Scientist: The binder covers a target surface made of a mostly acidic loop and nearby helices bearing basic and hydrophobic side chains. The target is a MADF domain-containing protein from Protostomia, and the binder is an 84-residue helical minibinder.

Target sequence: MAKKKEQLLHFIDAYRSLPELWDIECPSYSNRLKKAAAYDVLIEKLKPLEPDAVRDSVVKKINNLRSTFRKELKKVNDSKRSGAGSEDVYVPSLWYFNELMFLVDQETPDTSESTFAVDNENSQDSVSERTL

Starting binder: MESEREKEGRRRFKRFRKYLEKKLERGEIDFDIIHEAIDKFLESLPDEKLREYIFENPEFRKVIRRIKRKDREQLLGEDENEKN

Modelled complex:
């Protein structure tokens, strides 16, 4: 079981190093080829845990890690609000909790170029899109 | 950048931006849901240059930053219960 924990931490480390998969301000976030390459890295990092891993396996693993982490973080913060006092704040039970804090600590300085403001004068289209 | 694809991308961007702004206005910011919606929107655009054009659009980036900030505040419990 210690080996599986190490393998999961290696997966999480790789995920953190690929901001195009979690930081929507990353320049590569909209680049399909770079995201595909990033998923390929994570597929290889997931195979020690899931030998038949494919991209969908990685997507599901990431979603599970993110969802579990966010629920745990909310427990911590809710315990601060509910009048538990500072001495009774919920301690996360999730053993990889600190390894996912980068999902909250993404305070990247705004250095992006803002020269593409060309669409504010377009007339409204009446067509509704539901492909979100 | 192709003009016809750019026009279609702008129309889809306007609709998607309105969707995001409505979610933000209503406080319906669940990052898992919003992140998935942004991913699906960008993936739905067939042209890489069009995706970059829209993604680097200042109005789009402003909406994205507001959503990230609001989501972070909700996760940390700062939105409705700011502890000053």
């Amino acid at each position: 079981m210690a080996k599986k924990k190490e393998q999961l931490l290696h997966f999480i480390d790789a995920y953190r190093s690929l901001p195009e998969l979690w930081d929507i301000e990353c320049p590569s976030y909209s680049n399909r080829l770079k995201k595909a390459a990033a998923y390929d890295v994570l597929i290889e990092k997931l195979k020690p845990l899931e030998p038949d891993a494919v991209r969908d396996s990685v997507v599901k693993k990431i979603n599970n890690l993110r969802s579990t982490f966010r629920k745990e973080l909310k427990k911590v913060n809710d315990s601060k609000r509910s009048g538990a006092g500072s001495e009774d704040v919920y301690v996360p039970s999730l053993w990889y909790f600190n390894e996912l804090m980068f999902l909250v600590d993404q305070e990247t300085p705004d250095t992006s170029e803002s020269t593409f403001a060309v669409d504010n004068e377009n007339s409204q289209d009446s067509v509704s899109e539901r492909t979100l | 950048m192709e003009s016809e694809r750019e026009k279609e991308g702008r129309r889809r961007f306007k609709r998607f931006r309105k969707y995001l702004e409505k979610k933000l206005e209503r406080g319906e910011i669940d990052f898992d849901i919003i992140h998935e919606a942004i991913d699906k929107f960008l993936e739905s655009l067939p042209d890489e240059k069009l995706r970059e054009y829209i993604f680097e659009n200042p109005e789009f980036r402003k909406v994205i930053r507001r959503i990230k900030r609001k989501d972070r505040e909700q996760l940390l419990g700062e939105d409705e219960n700011e502890k000053n």

Colleague: All structures and binding outcomes here are computed, not measured. We compare each mutant with the reference, the best design so far. Substitutions are always in the binder, and I label the target's residues as such.

Scientist: How should E43V+E59D rank against the reference?

Colleague: Level, by prediction. In helix 2, valine gives up E43's backbone hydrogen bond with target R32, while position 59 makes no lasting contact either way. The binder shifts and H35 meets target W22, perhaps compensating.

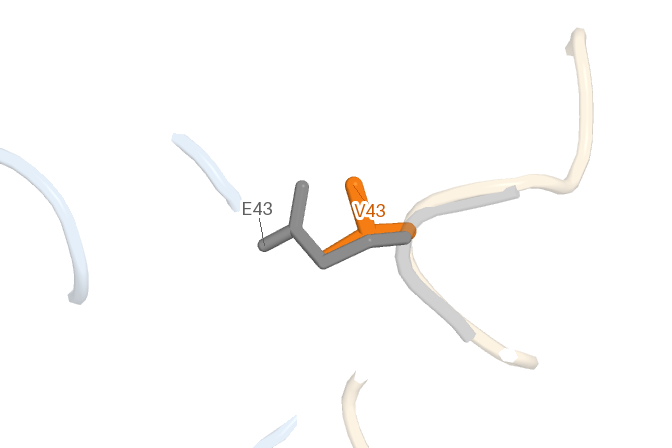
E43V, with the old side chain gray and the new orange; target residues, blue in these close-ups, are too distant to appear. Throughout, dashed lines are the polar contacts of just the one model drawn; some don't hold up in repeat predictions, and the text doesn't count them.

Scientist: Is R11F+E59P+R61Y likely to hurt the interaction?

Colleague: Yes, severely, with no reliable complex predicted. Only R61 even grazes the target in the reference, at target E25, so contacts explain little. Proline might disturb helix 4.

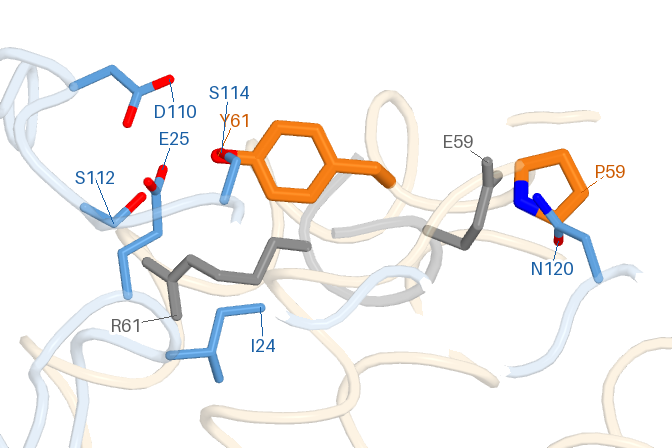
R61Y and E59P, overlaid on the reference pose, near target I24 and E25.

Scientist: Consider R12H+R65K+L76F. Does it raise, lower or preserve binding?

Colleague: It preserves predicted binding. In helix 4, lysine loses R65's contact with target E25, and phenylalanine rests against target N77 where leucine met target V104. Position 12 stays off the interface.

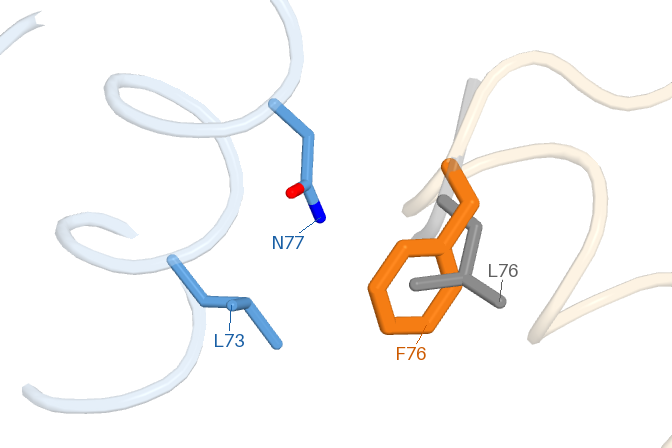
L76F beside target L73 and N77.

Scientist: Is binding preserved in R10A+F16L+N81D?

Colleague: Essentially, in the model. None of these helix 1 and loop positions holds the target before or after, which probably explains the tolerance.

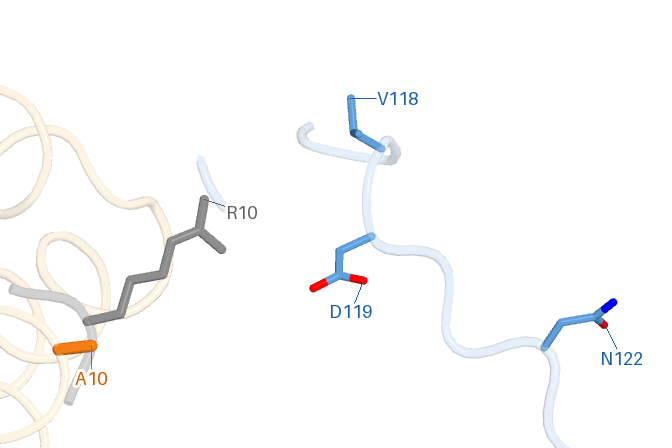
R10A with target V118, D119 and N122.

Scientist: Where does Y53A+R65K rank?

Colleague: Level with the reference, as computed. Position 53 in helix 3 has no lasting target partner. Lysine only brushes target E25, where arginine lay against it, but keeps a positive charge near that acid.

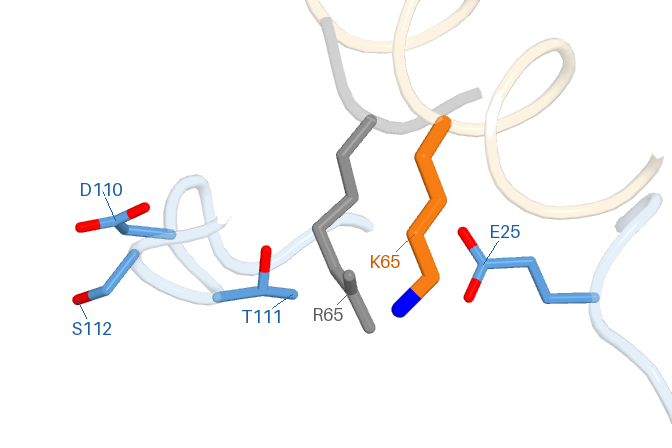
R65K near target E25 and D110.

Scientist: Would K40R+P58N+L75Q hurt?

Colleague: Yes, predicted binding falls, and the binder's placement becomes uncertain. Only L75 has steady contacts, lying against target R70 and L73 and making a backbone hydrogen bond with target N77. Polar glutamine may suit that greasy spot poorly, though it isn't tested alone.

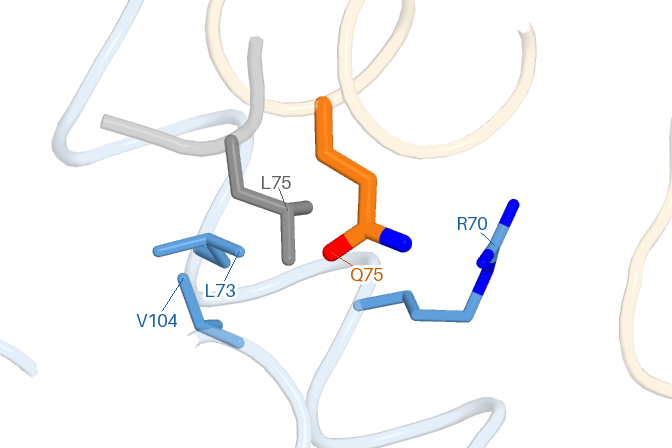
L75Q among target R70, L73 and V104.

Scientist: What does D39P+E59I+N81K do to binding?

Colleague: It lowers it sharply, with no dependable pose predicted. D39 makes a salt bridge with target K35 and a hydrogen bond with target Y29, while the other two have no steady partner. Proline removes that charge and could kink helix 2.

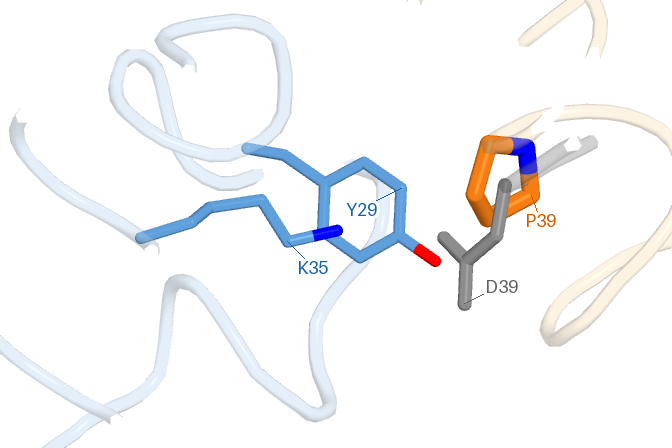
D39P, overlaid on the reference pose, with target Y29 and K35.

Scientist: Does binding survive E36Q+E43A?

Colleague: Yes, it's predicted to be about unchanged. Position 36 skims target N63 either way. Alanine loses the backbone hydrogen bond with target R32, again suggesting that bond is dispensable here.

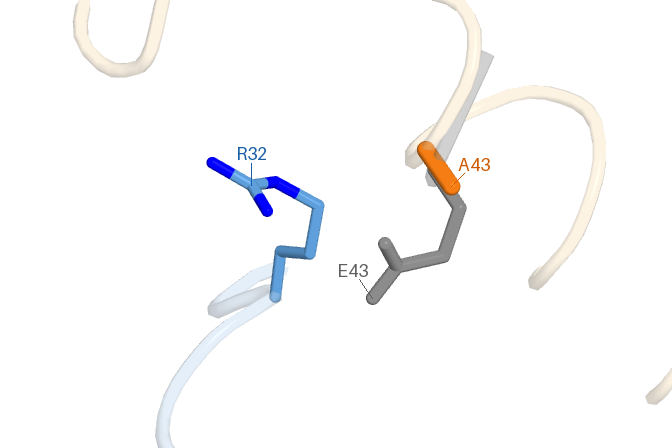
E43A beside target R32.

Scientist: How does P46E+E52Q compare with the reference?

Colleague: It's predicted to rank above it, and becomes the reference. Q52 in helix 3 hydrogen-bonds to target S30, which glutamate only grazed. In the loop, E46 brings negative charge just within reach of target R32, where proline had no steady contact. Either could contribute.

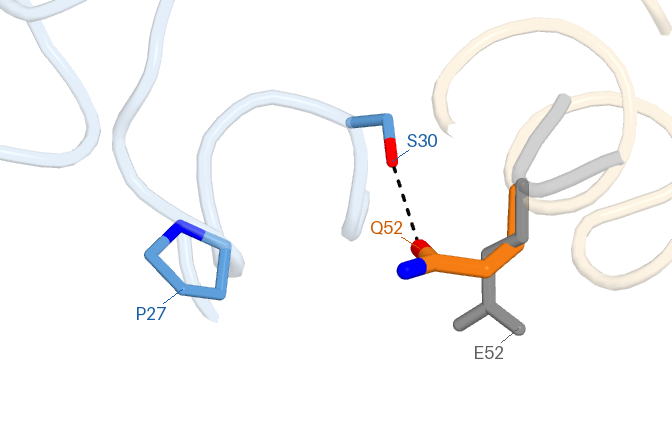
E52Q with target P27 and S30.

Scientist: Is F31V+E48R+E82N likely to do harm?

Colleague: Yes, modelled binding weakens. F31 in helix 2 covers target I24, whereas the smaller valine meets target R70 in a shifted pose. R48 loses glutamate's light contacts around target R32 and may repel it, and E43's salt bridge there disappears. Position 82 stays uninvolved.

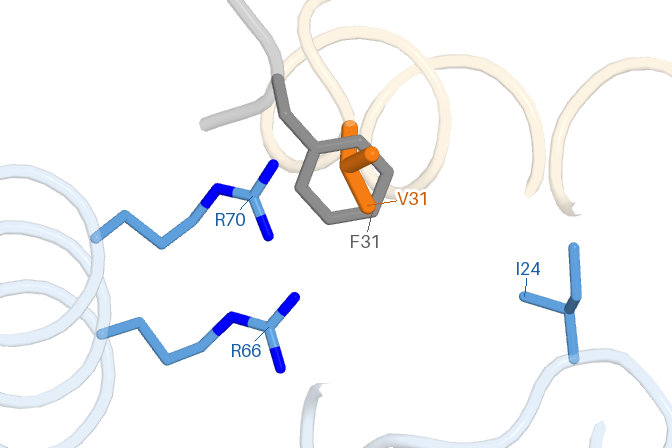
F31V with target I24, R66 and R70.

Scientist: Take E2M+F55H+R61Q. Does binding rise, fall or hold?

Colleague: It's predicted to rise, so this mutant becomes the reference. F55 in helix 3 lies across target I24, C26, P27, Y29 and S30. Histidine covers less but hydrogen-bonds to target S30 and the backbone of target I24, so a polar ring may fit better, even though Q52's hydrogen bond and E43's bridge to target R32 go. Position 61 stays marginal and position 2 uninvolved, but no substitution is isolated.

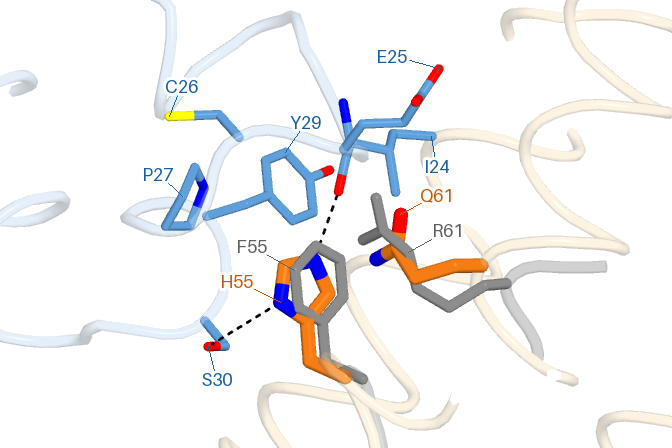
F55H and R61Q with target I24, E25, P27 and S30.

Scientist: Is binding retained with H35Q+E43D?

Colleague: Essentially, by prediction. Glutamine in helix 2 keeps histidine's hydrogen bonds to target Y29 and R66 and its contact with target I24. Aspartate keeps the backbone bond with target R32 but loses a salt bridge to target R55.

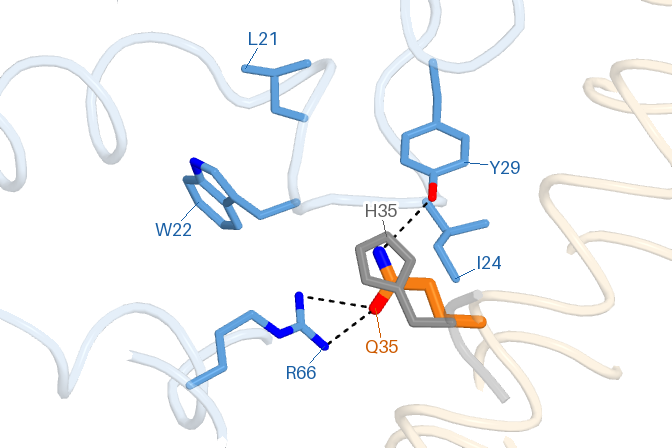
H35Q with target I24, Y29 and R66.

Scientist: How should H35N+D39N rank?

Colleague: Far below the reference, with no trustworthy complex predicted. Asparagine may be too short for H35's bonds to target Y29 and R66, and N39 lacks the charge for a salt bridge to target K35.

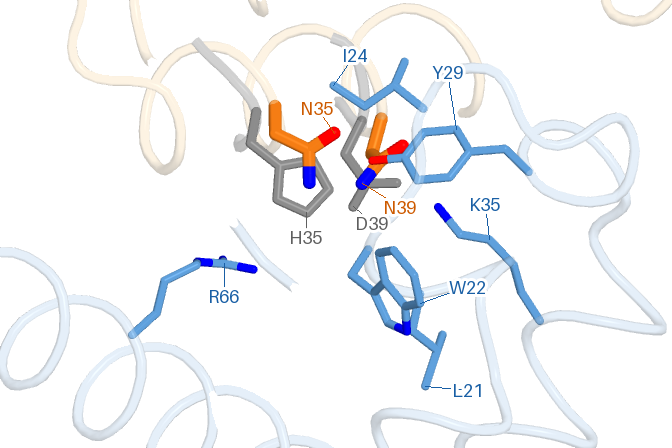
H35N and D39N, overlaid on the reference pose, with target Y29, K35 and R66.

Scientist: Should D39V+L75I hurt the interaction?

Colleague: Yes, greatly, and the predicted pose is unreliable. Valine cannot pair with target K35, and isoleucine may fit target R70 and L73 less well than leucine. Both also branch near the backbone, which helices tend to disfavor.

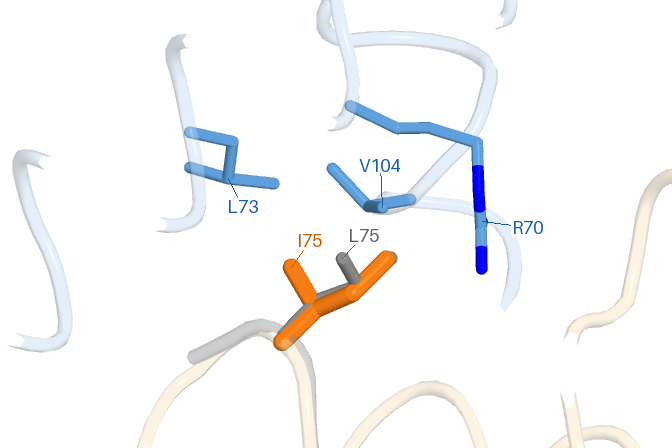
L75I, overlaid on the reference pose, with target R70, L73 and V104.

Scientist: Consider H35E+E48D. Which way does binding go?

Colleague: Up, in the prediction, and both substitutions are carried forward. E35 still touches target I24 and trades histidine's hydrogen bonds for a salt bridge with target R66, plausibly a better match for that charge. D48 grazes target R32 instead of target N31, and E43 regains its bridge to target R32. The credit can't be divided.

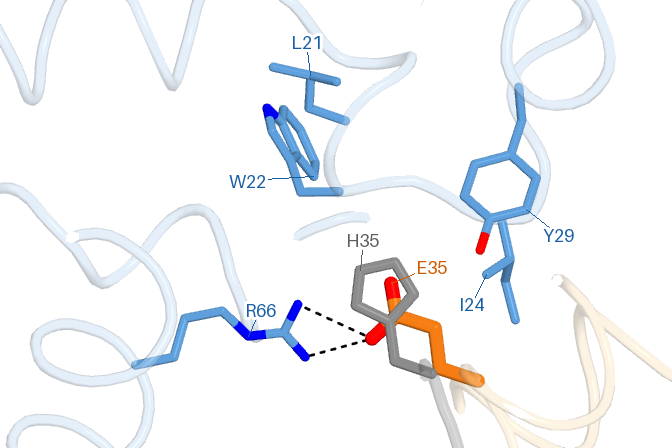
H35E with target I24, Y29 and R66.

Scientist: Is binding preserved in E43D+R51Q?

Colleague: No, it's predicted to drop steeply. D43 keeps the salt bridge to target R32 but loses the backbone bond. In helix 3, Q51 still touches target S30 but loses arginine's hydrogen bond to that backbone and its contact with target R32. H55's hold loosens too. Since E43D was tolerated earlier, I suspect R51Q.

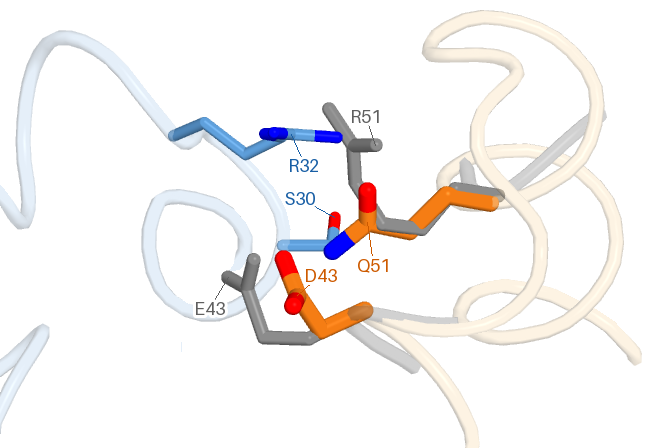
R51Q and E43D with target S30 and R32.

Scientist: Where would R51Q+D71N rank?

Colleague: Far below, with no convincing pose computed. That strengthens the case for R51, despite its like charge beside target R32. However, asparagine also removes D71's salt bridge from helix 4 to target R70.

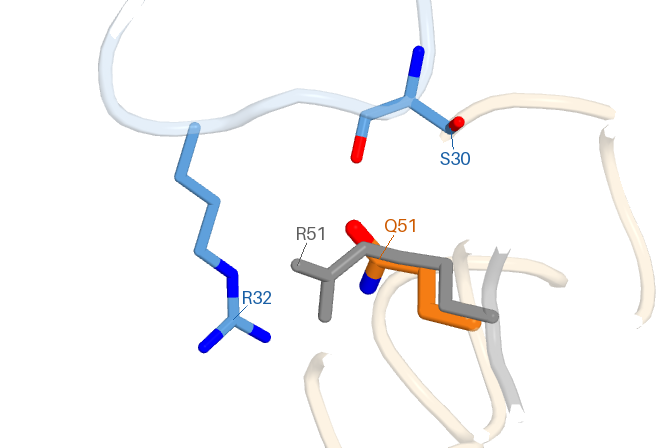
R51Q, overlaid on the reference pose, with target S30 and R32.

Scientist: Is L42I+R65I likely to weaken binding?

Colleague: Yes, heavily, and the model can't place the binder reliably. L42 in helix 2 rests against target Y29, and isoleucine changes that shape. R65 now forms a salt bridge with target E25. Lysine was tolerated there earlier, so the charge may matter.

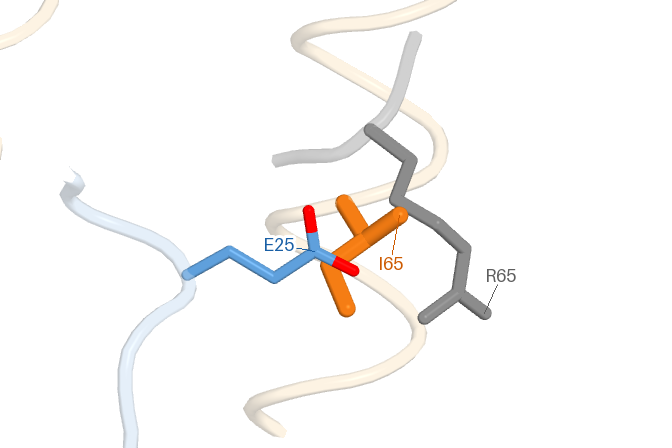
R65I, overlaid on the reference pose, beside target E25.

Scientist: And does E25A+E56Q raise, lower or preserve binding?

Colleague: It lowers predicted binding greatly, which the local contacts don't explain. The binder's position 25, in helix 1, has no steady target partner, and position 56 grazes target P27 either way. Elsewhere, F31 loses target I24 and I64 loses target E25.

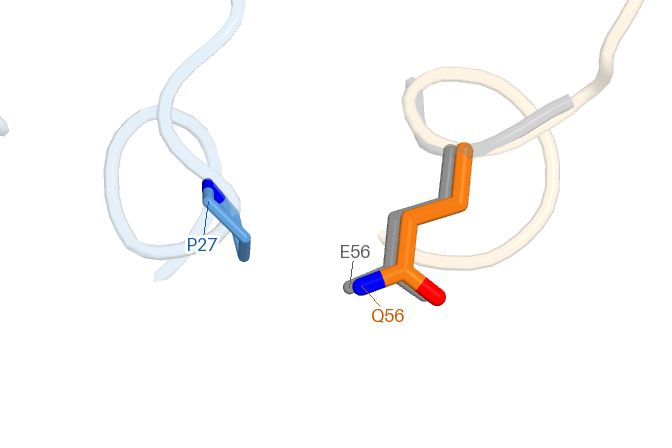
E56Q beside target P27.

Scientist: Which design is best overall?

Colleague: The one carrying E2M+H35E+P46E+E48D+E52Q+F55H+R61Q. It's predicted to bind far better than the start, with a confidently modelled interface.

Final binder: MMSEREKEGRRRFKRFRKYLEKKLERGEIDFDIIEEAIDKFLESLEDDKLRQYIHENPEFQKVIRRIKRKDREQLLGEDENEKN

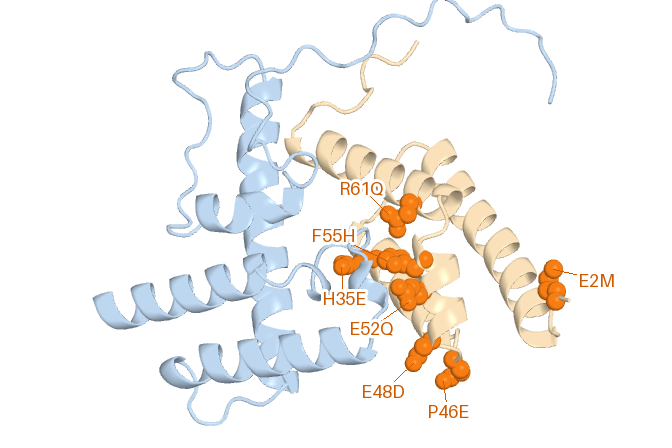
The final complex, with the target pale blue, the binder pale orange and the substituted side chains as orange spheres.

Scientist: So what does this target want from a binder?

Colleague: The predictions favor hydrophobic contacts framed by matched charges. F31 and I64 cover target I24, L42 meets target Y29, and L75 and L76 meet target L73. Around target S30, they favor hydrogen bonding from arginine at 51 and histidine at 55.

Acids suit the target's basic residues: D32 and E35 face target R66, D39 target K35, E43 and E46 target R32, and D71 target R70. Bases suit its acids, with R65 and K68 at target E25 and R69 at target E107. Position 43 tolerates several side chains.

The predictions argue against neutralizing D39, shortening R51, replacing L75 and putting proline inside helices, and more tentatively against shrinking F31 or making position 65 hydrophobic. Every mutant combines substitutions, so each single-position preference remains an inference.